Biochemist: The target is a bacterial HPt domain-containing protein: MIMNLKDCYTKFGGDFDEVLGRLRREQTVQKFVYKFLDDKSFLLFEASMEDKNYEEALRAVHTLKGVCQNLSFTRLFKSSSLVTKALKENDWNKAVDMMPQLSKDYYETINAIEELNNSKEE

The starting design is a 94-residue minibinder: MLSEEEAIEEALREIRRVLEELRERRAVRVVLPGNVSLEARLEDGFVYFRFENEDGGVAKFSIWNPDIVSPEDVLEVARDHLRAVREKAREARR

In silico complex, binder last:
Amino acid sequence: MIMNLKDCYTKFGGDFDEVLGRLRREQTVQKFVYKFLDDKSFLLFEASMEDKNYEEALRAVHTLKGVCQNLSFTRLFKSSSLVTKALKENDWNKAVDMMPQLSKDYYETINAIEELNNSKEE
Amino acid sequence: MLSEEEAIEEALREIRRVLEELRERRAVRVVLPGNVSLEARLEDGFVYFRFENEDGGVAKFSIWNPDIVSPEDVLEVARDHLRAVREKAREARR
Repeated sequence: MIMNLKDCYTKFGGDFDEVLGRLRREQTVQKFVYKFLDDKSFLLFEASMEDKNYEEALRAVHTLKGVCQNLSFTRLFKSSSLVTKALKENDWNKAVDMMPQLSKDYYETINAIEELNNSKEE
Repeated sequence: MLSEEEAIEEALREIRRVLEELRERRAVRVVLPGNVSLEARLEDGFVYFRFENEDGGVAKFSIWNPDIVSPEDVLEVARDHLRAVREKAREARR
């Protein structure tokens, strides 16, 4: 059960101390962590890959990678970085092969944040 | 003569203009109230801000594009960093 922001970061493999050092206040970190639930970059990336629009897919996953860097979502940052690199190198098959890991990391992050948000209702 | 809070508010107004300017120029340098230099860059959809006071104290952050995160959110983070860099200047002058 996730009851605080630090436990949330542990669950999805992020670096809470790093992001707290960068944003300076836990309430600022929490605000941006919840804003991630509204981020559309992963879904846009998936749709773009399905349409084989690799230019848009690259833009979307690059945005996701940067958000993860900003919020110290370390596990998701690593998987999004690998997909970004593959697309920059025009290695579409490699990007496709890496999508299951990226999706897993993304939904682990989203689910942990949603769990934290639901616990505040109690 | 501007109080610290008035200087910070004036700096934040200038930073809002910087955010708009970055959409076209990708890099902007300005001097803010209190002789605080700001180097700002827009790179790969992310904004990077580096504040430096006249004594060499630095505060910096990055955040994703204001099209995703509101300008107000960027300004709130900038406010905290402006306070931090100004505090470093006061400590350096003892």

Where do they meet?

Structural biologist: On a mostly helical face of the target. The binder's strands place Phe46 and Trp64 around target Val67, while its second helix sets Asp73 against target Lys31 and Lys35, and Asp80 against target Arg25. Every structure and outcome here is a model's prediction, not a laboratory measurement. Each round starts from the best design so far, the parent sequence.

Biochemist: What does the first swap, F46M, do?

Structural biologist: Binder Phe46, on the third strand, rests on target Thr63, Gly66 and Val67. The swap is disfavored by the calculation, so the parent sequence stays. No reliable placement emerges; perhaps a flexible chain anchors this particular design less well than a ring.

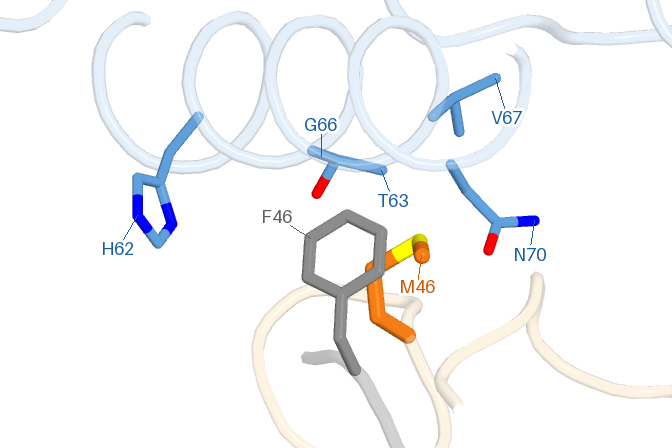
F46M beside target His62, Thr63, Gly66, Val67 and Asn70, with the old side chain gray, the new one orange and target residues blue. Here and below, any dashes link polar atoms that lie close in one sampled model; only those that persist from model to model count as bonds in the text.

Biochemist: And S62N?

Structural biologist: Binder Ser62, on the fourth strand, hydrogen-bonds to target Asn70. Computed binding is essentially unchanged, and serine stays. Asparagine gives a backbone hydrogen bond to the same partner, while binder Phe46 loses target Thr63. The serine hydroxyl appears dispensable.

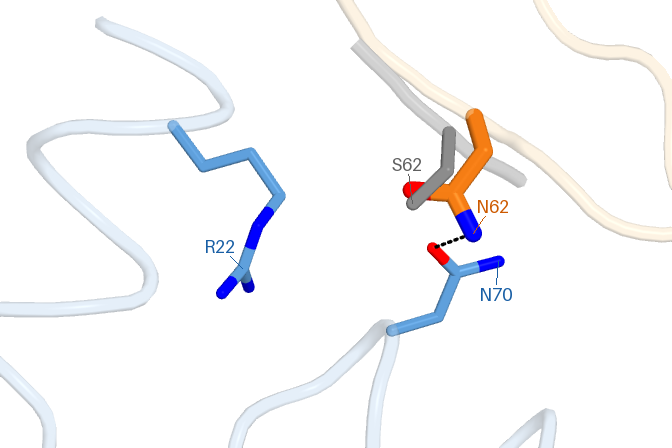
S62N with target Arg22 and Asn70.

Biochemist: What about P66N/R86L?

Structural biologist: Neither binder residue, Pro66 in a loop or Arg86 in the second helix, touches the target consistently. The pair ranks higher and enters the parent sequence. Asn66 just grazes target Asp39, Leu86 makes no lasting contact, and binder Ala84 now meets target Arg24. These contacts explain little, and neither swap can be credited alone.

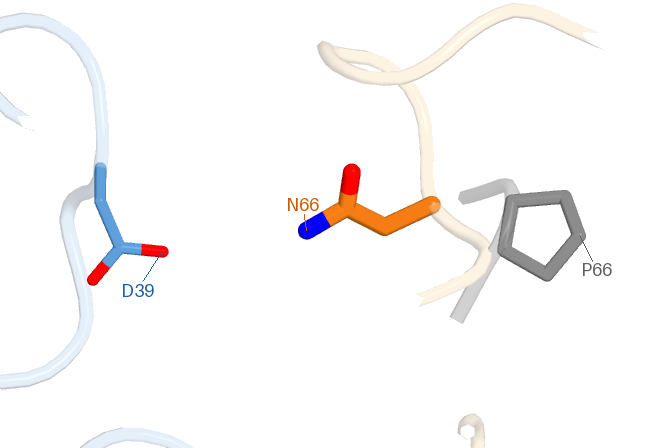
P66N with target Asp39.

Biochemist: How does F61L/D80Q fare?

Structural biologist: Binder Phe61, on the fourth strand, has no regular target partner; Asp80 leans on target Arg24 and forms a salt bridge with Arg25. Computed binding goes down sharply, and both swaps are dropped. The complex is too uncertain to read, though removing a negative charge beside arginines plausibly contributes.

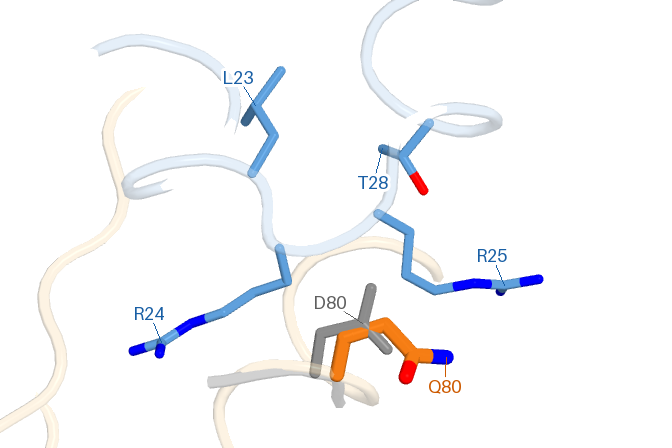
D80Q with target Leu23, Arg24, Arg25 and Thr28.

Biochemist: What happens with I68L?

Structural biologist: Ile68, in a binder loop, touches target Lys35, Asp38 and Asp39, with a backbone hydrogen bond to that lysine. The variant ranks about level and isn't adopted. Leucine keeps the bond and the aspartate contacts but stops packing against the lysine. Binder His81 gains a hydrogen bond to target Arg24, while binder Asp44 leaves target His62. These shifts may cancel out.

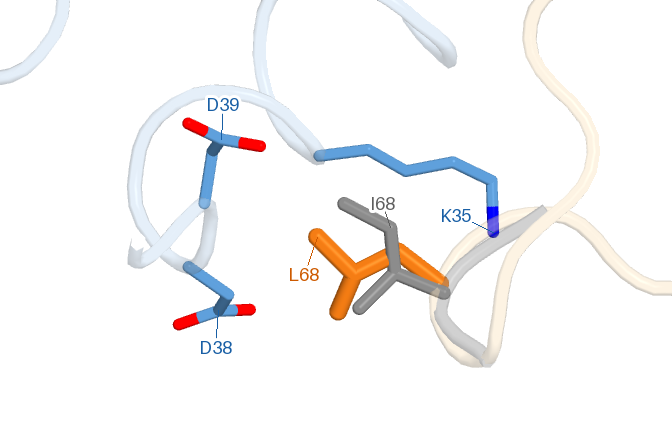
I68L with target Lys35, Asp38 and Asp39.

Biochemist: And F46Q/W64L?

Structural biologist: In this parent sequence, Phe46 covers target Thr63, Gly66, Val67 and Asn70. Binder Trp64, on the fourth strand, lies against target Phe32, Val67 and Leu71. The modelled interaction gets much weaker, so both rings stay. Gln46 only hydrogen-bonds to target Asn70, and Leu64 reaches only target Val67. Lost nonpolar coverage is the likely cost, though the swaps' shares can't be separated.

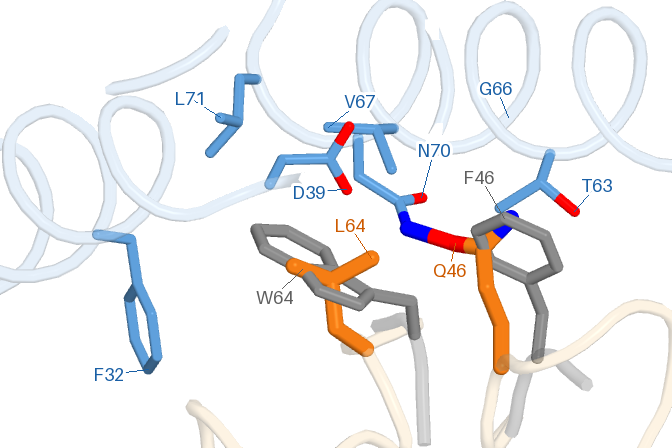
F46Q/W64L with target Phe32, Thr63, Gly66, Val67, Asn70 and Leu71.

Biochemist: What does D80Q do by itself?

Structural biologist: Binder Asp80 sits against target Arg24 and pairs with Arg25. Glutamine ranks lower and is set aside. It touches Arg25 without a salt bridge; binder Glu76 also loses its bridge to that arginine, and binder Ala84 loses target Arg24. Charge pairing probably matters here. The milder drop suggests F61L added harm in the earlier pair.

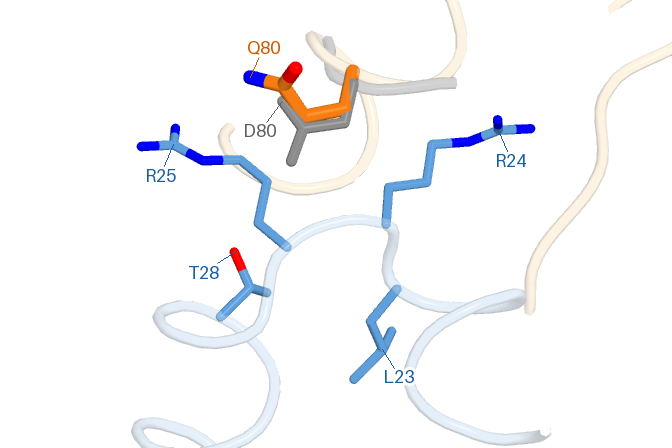
D80Q beside target Leu23, Arg24, Arg25 and Thr28.

Biochemist: And D80N?

Structural biologist: This keeps the shape of the aspartate facing target Arg24 and Arg25 but removes its charge. It is predicted to bind more weakly, so aspartate stays. Asn80 touches both arginines and hydrogen-bonds to the backbone of target Leu23, a residue binder Val77 now meets too. Binder Glu76 trades its Arg25 bridge for a hydrogen bond to target Thr28, and binder Arg83 comes near the like-charged Arg25. Neutral contacts apparently don't replace the salt bridges.

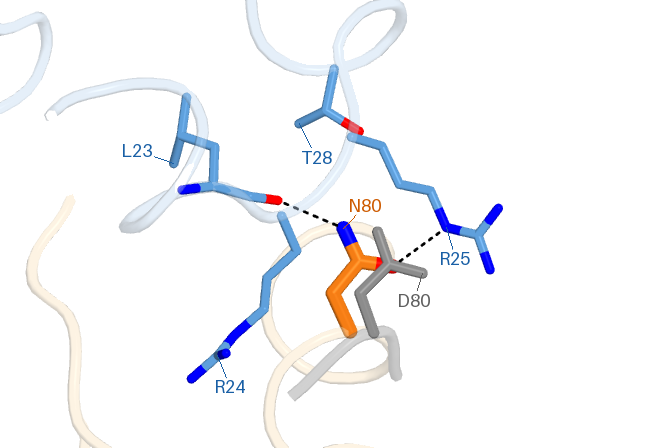
D80N with target Leu23, Arg24, Arg25 and Thr28.

Biochemist: What comes of S62D/I63A?

Structural biologist: Both binder residues hydrogen-bond from the fourth strand to target Asn70, Ile63 through the backbone, and Ile63 also touches target Phe32. Computed binding goes down, and the pair is discarded. Asp62 makes backbone and side-chain hydrogen bonds to target Asn70, but Ala63 scarcely reaches that residue and misses Phe32. Losing isoleucine's bulk may outweigh the polar gain, although the aspartate could also be responsible.

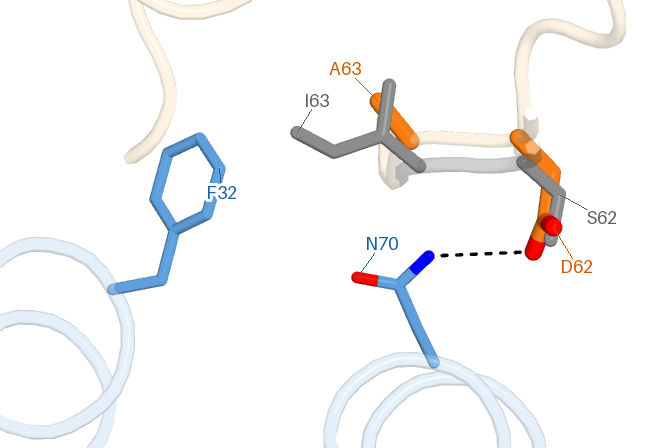
S62D/I63A with target Phe32 and Asn70.

Biochemist: How about F46Y/I68R?

Structural biologist: Binder Phe46 covers the patch around target Gly66, and binder Ile68 lies along target Lys35, Asp38 and Asp39. The calculation disfavors the pair, leaving the parent sequence unchanged. Tyr46 hydrogen-bonds to the backbone of target Gly66 and Val67 but packs only against the glycine. Arg68 bonds to the backbone of target Asp38 and touches both it and target Lys40. Repulsion from that lysine or the ring's narrower packing could be the cause.

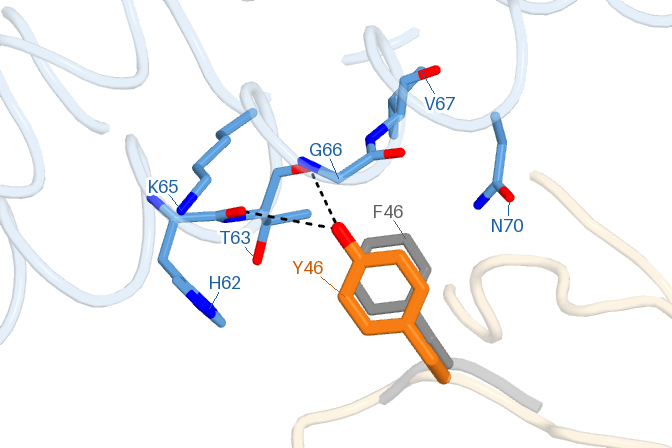
F46Y with target Thr63, Gly66, Val67 and Asn70.

Biochemist: And I68Q/D80R?

Structural biologist: Binder Ile68 supplies those loop contacts around target Asp38, while binder Asp80 bridges to target Arg25. This variant ranks far lower and isn't kept. It has no dependable bound arrangement. An arginine facing the target's arginines should be repelled, but the loop swap may contribute too.

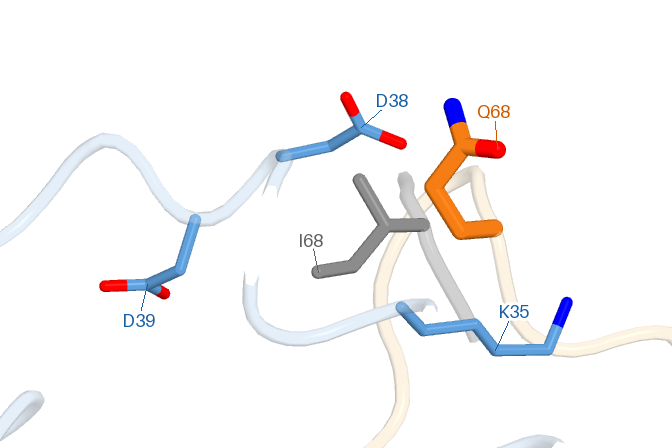
I68Q with target Lys35, Asp38 and Asp39.

Biochemist: What does D80E give?

Structural biologist: It lengthens the binder's acid beside target Arg24 and Arg25 by a carbon. The modelled interaction gets weaker, so Asp80 remains. Glu80 touches both arginines and keeps the salt bridge. However, binder Glu76 switches from target Arg25 to Thr28, binder Val77 picks up target Leu23, and binder Trp64 loses target Phe32. Charge alone seems insufficient; the extra length may shift how the binder sits.

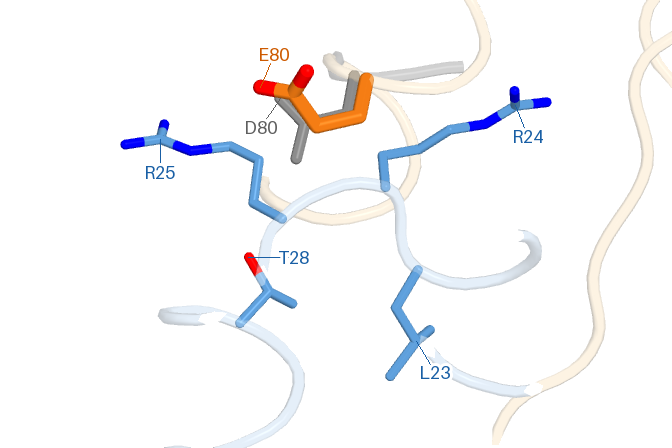
D80E with target Leu23, Arg24, Arg25 and Thr28.

Biochemist: What about F46Y/V77A?

Structural biologist: Binder Phe46 lies over target Gly66 and its neighbors, and Val77, on the binder's second helix, touches target Phe32. The pair is strongly disfavored by the calculation and dropped. With no trustworthy placement, I can only suggest that adding a hydroxyl at one packing site while trimming another loosens the fit.

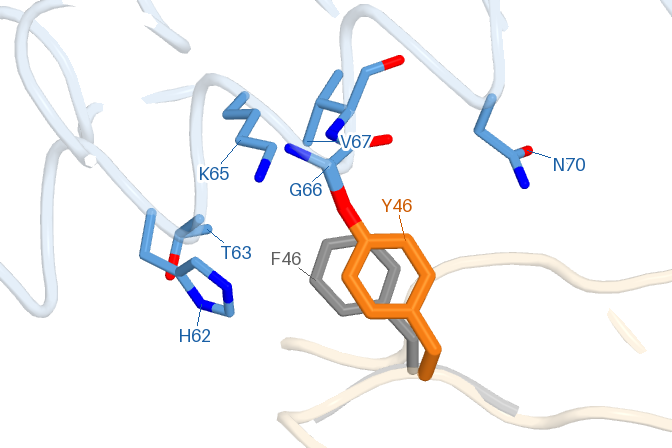
F46Y beside target His62, Thr63, Gly66, Val67 and Asn70.

Biochemist: And D44N/D73Y?

Structural biologist: Asp44, in a binder loop, touches target His62. Binder Asp73 forms salt bridges with target Lys31 and Lys35 and rests on Phe32. Computed binding goes down steeply, and both aspartates stay. The new contacts are uncertain. Tyrosine cannot form those bridges, a plausible cause, but this round doesn't isolate it.

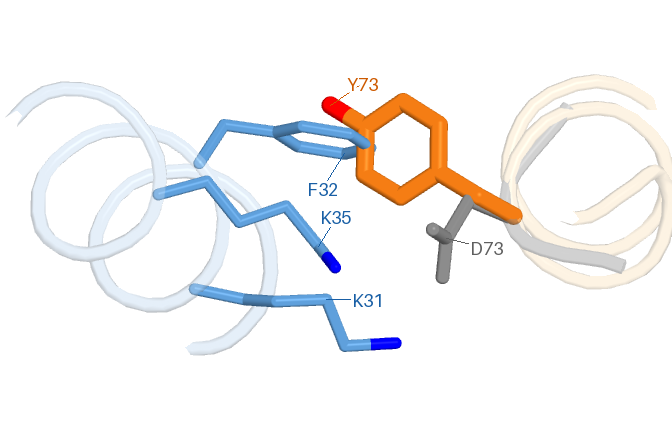
D73Y, with the variant laid onto the earlier design's pose, beside target Lys31, Phe32 and Lys35.

Biochemist: How does I68T/D80H do?

Structural biologist: Binder Ile68 meets target Lys35, Asp38 and Asp39, and binder Asp80 meets target Arg24 and Arg25. The variant is predicted to bind far more weakly and is set aside. The model finds no convincing complex. Histidine lacks the negative charge and threonine offers less nonpolar surface, so either could matter.

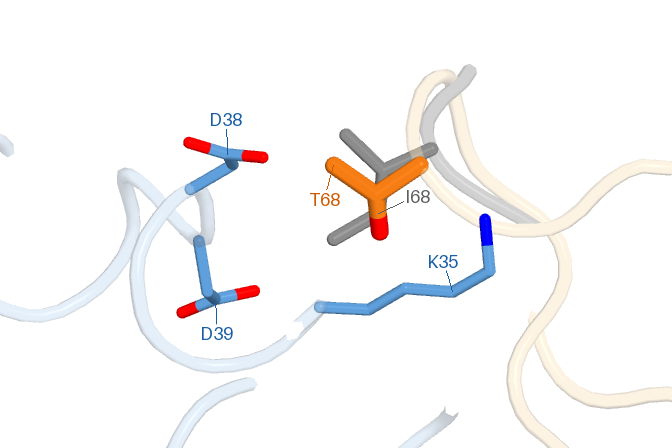
I68T with target Lys35, Asp38 and Asp39.

Biochemist: And F46M/I68L?

Structural biologist: Binder Phe46 touches target Thr63, Gly66, Val67 and Asn70; binder Ile68 touches target Lys35, Asp38 and Asp39. The modelled interaction gets stronger, and both swaps join the parent sequence. Met46 keeps the ring's partners except Asn70, and Leu68 keeps the aspartates and the backbone bond to Lys35. Binder Glu43, Asp44 and Trp64 gain contacts with target His62, Arg59 and Lys35, respectively. Meanwhile binder Ser62 loses a hydrogen bond to target Asn70, and binder Trp64 and Val69 leave target Leu71 and Phe32, respectively.

Alone, I68L made little difference, and F46M ranked lower in the starting design. The interface may be resettling in a way that depends on the combination, possibly including P66N/R86L.

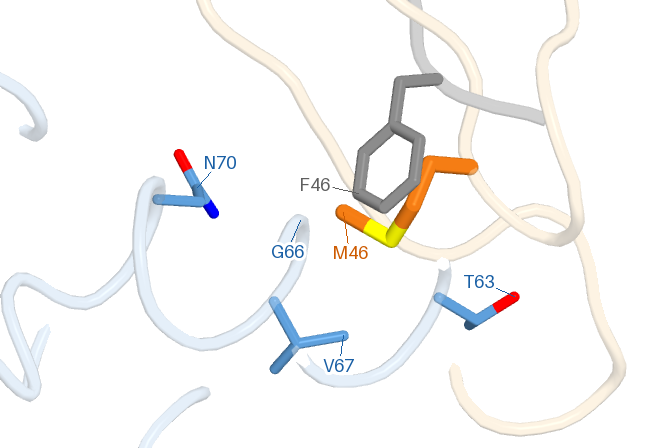
F46M with target Thr63, Gly66, Val67 and Asn70.

Biochemist: What does S62G do?

Structural biologist: Binder Ser62 now holds target Asn70 through a backbone hydrogen bond. Computed binding goes up, and glycine is carried forward. That bond persists, while binder Met46 loses target Thr63. The contacts don't explain the gain; perhaps removing the side chain lets the strand settle more comfortably.

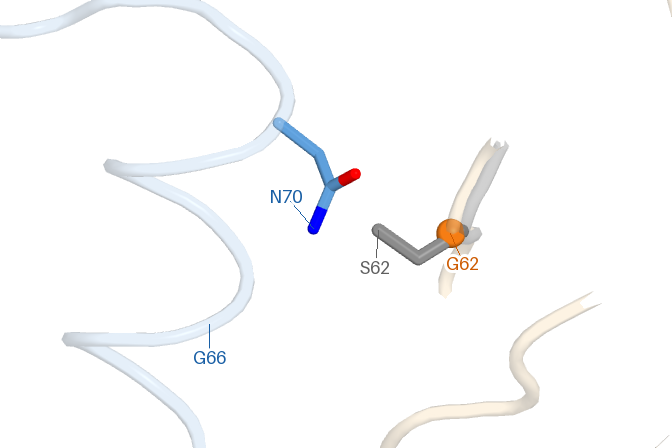
S62G with target Gly66 and Asn70.

Biochemist: And W64F/D73Q?

Structural biologist: Binder Trp64 now lies among target Phe32, Lys35, Phe36, Asp39 and Val67, hydrogen-bonding to Asp39. Binder Asp73 still bridges target Lys31 and Lys35 and touches Phe32. The pair ranks much lower and is rejected. No reliable structure results. Phenylalanine lacks tryptophan's hydrogen-bond donor and glutamine lacks aspartate's charge, so both are plausible causes.

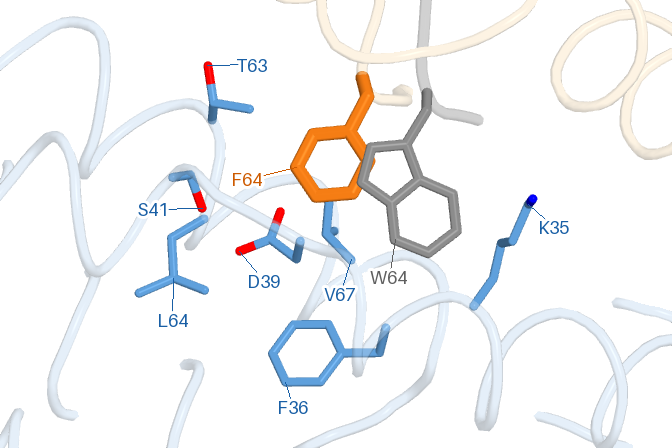
W64F with target Lys35, Phe36, Asp39 and Val67.

Biochemist: Which design comes out best overall?

Structural biologist: The one carrying F46M/S62G/P66N/I68L/R86L, which ranks far above the start and has a confidently predicted interface: MLSEEEAIEEALREIRRVLEELRERRAVRVVLPGNVSLEARLEDGMVYFRFENEDGGVAKFGIWNNDLVSPEDVLEVARDHLRAVLEKAREARR

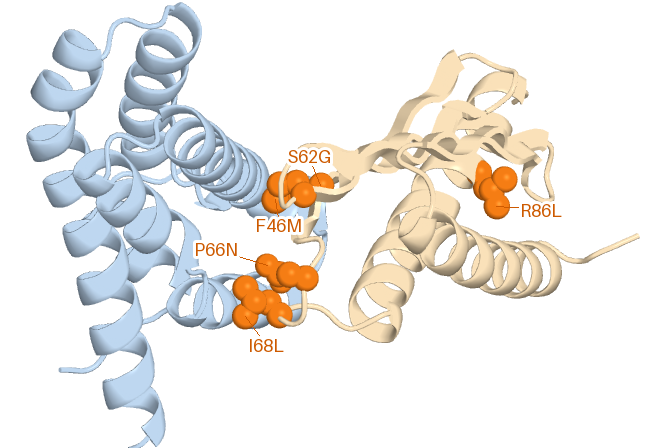
The whole final complex, with the target pale blue, the binder pale orange and side chains that differ from the start as orange spheres.

Biochemist: So what does this target want from a binder?

Structural biologist: The predictions favor a nonpolar center flanked by acids. Binder Trp64, Ile63 and Val77 gather around target Phe32, with the tryptophan also reaching target Phe36, Val67 and Asp39. Binder Asp73 pairs with target Lys31 and Lys35. Shrinking those nonpolar residues or neutralizing that acid was disfavored, though always alongside another swap. The clearest evidence is at binder position 80, facing target Arg25, where aspartate outranks asparagine, glutamine and glutamate, suggesting that both charge and short reach matter.

The calculation also favors nonpolar side chains at binder positions 46 and 68, best as methionine and leucine together in a design carrying P66N/R86L, and glycine at 62, where a backbone bond to target Asn70 seems enough. On the less certain evidence of paired swaps, the predictions argue for avoiding polar replacements at 46 and 68, and for keeping new positive charges away from target Arg24, Arg25 and Lys40.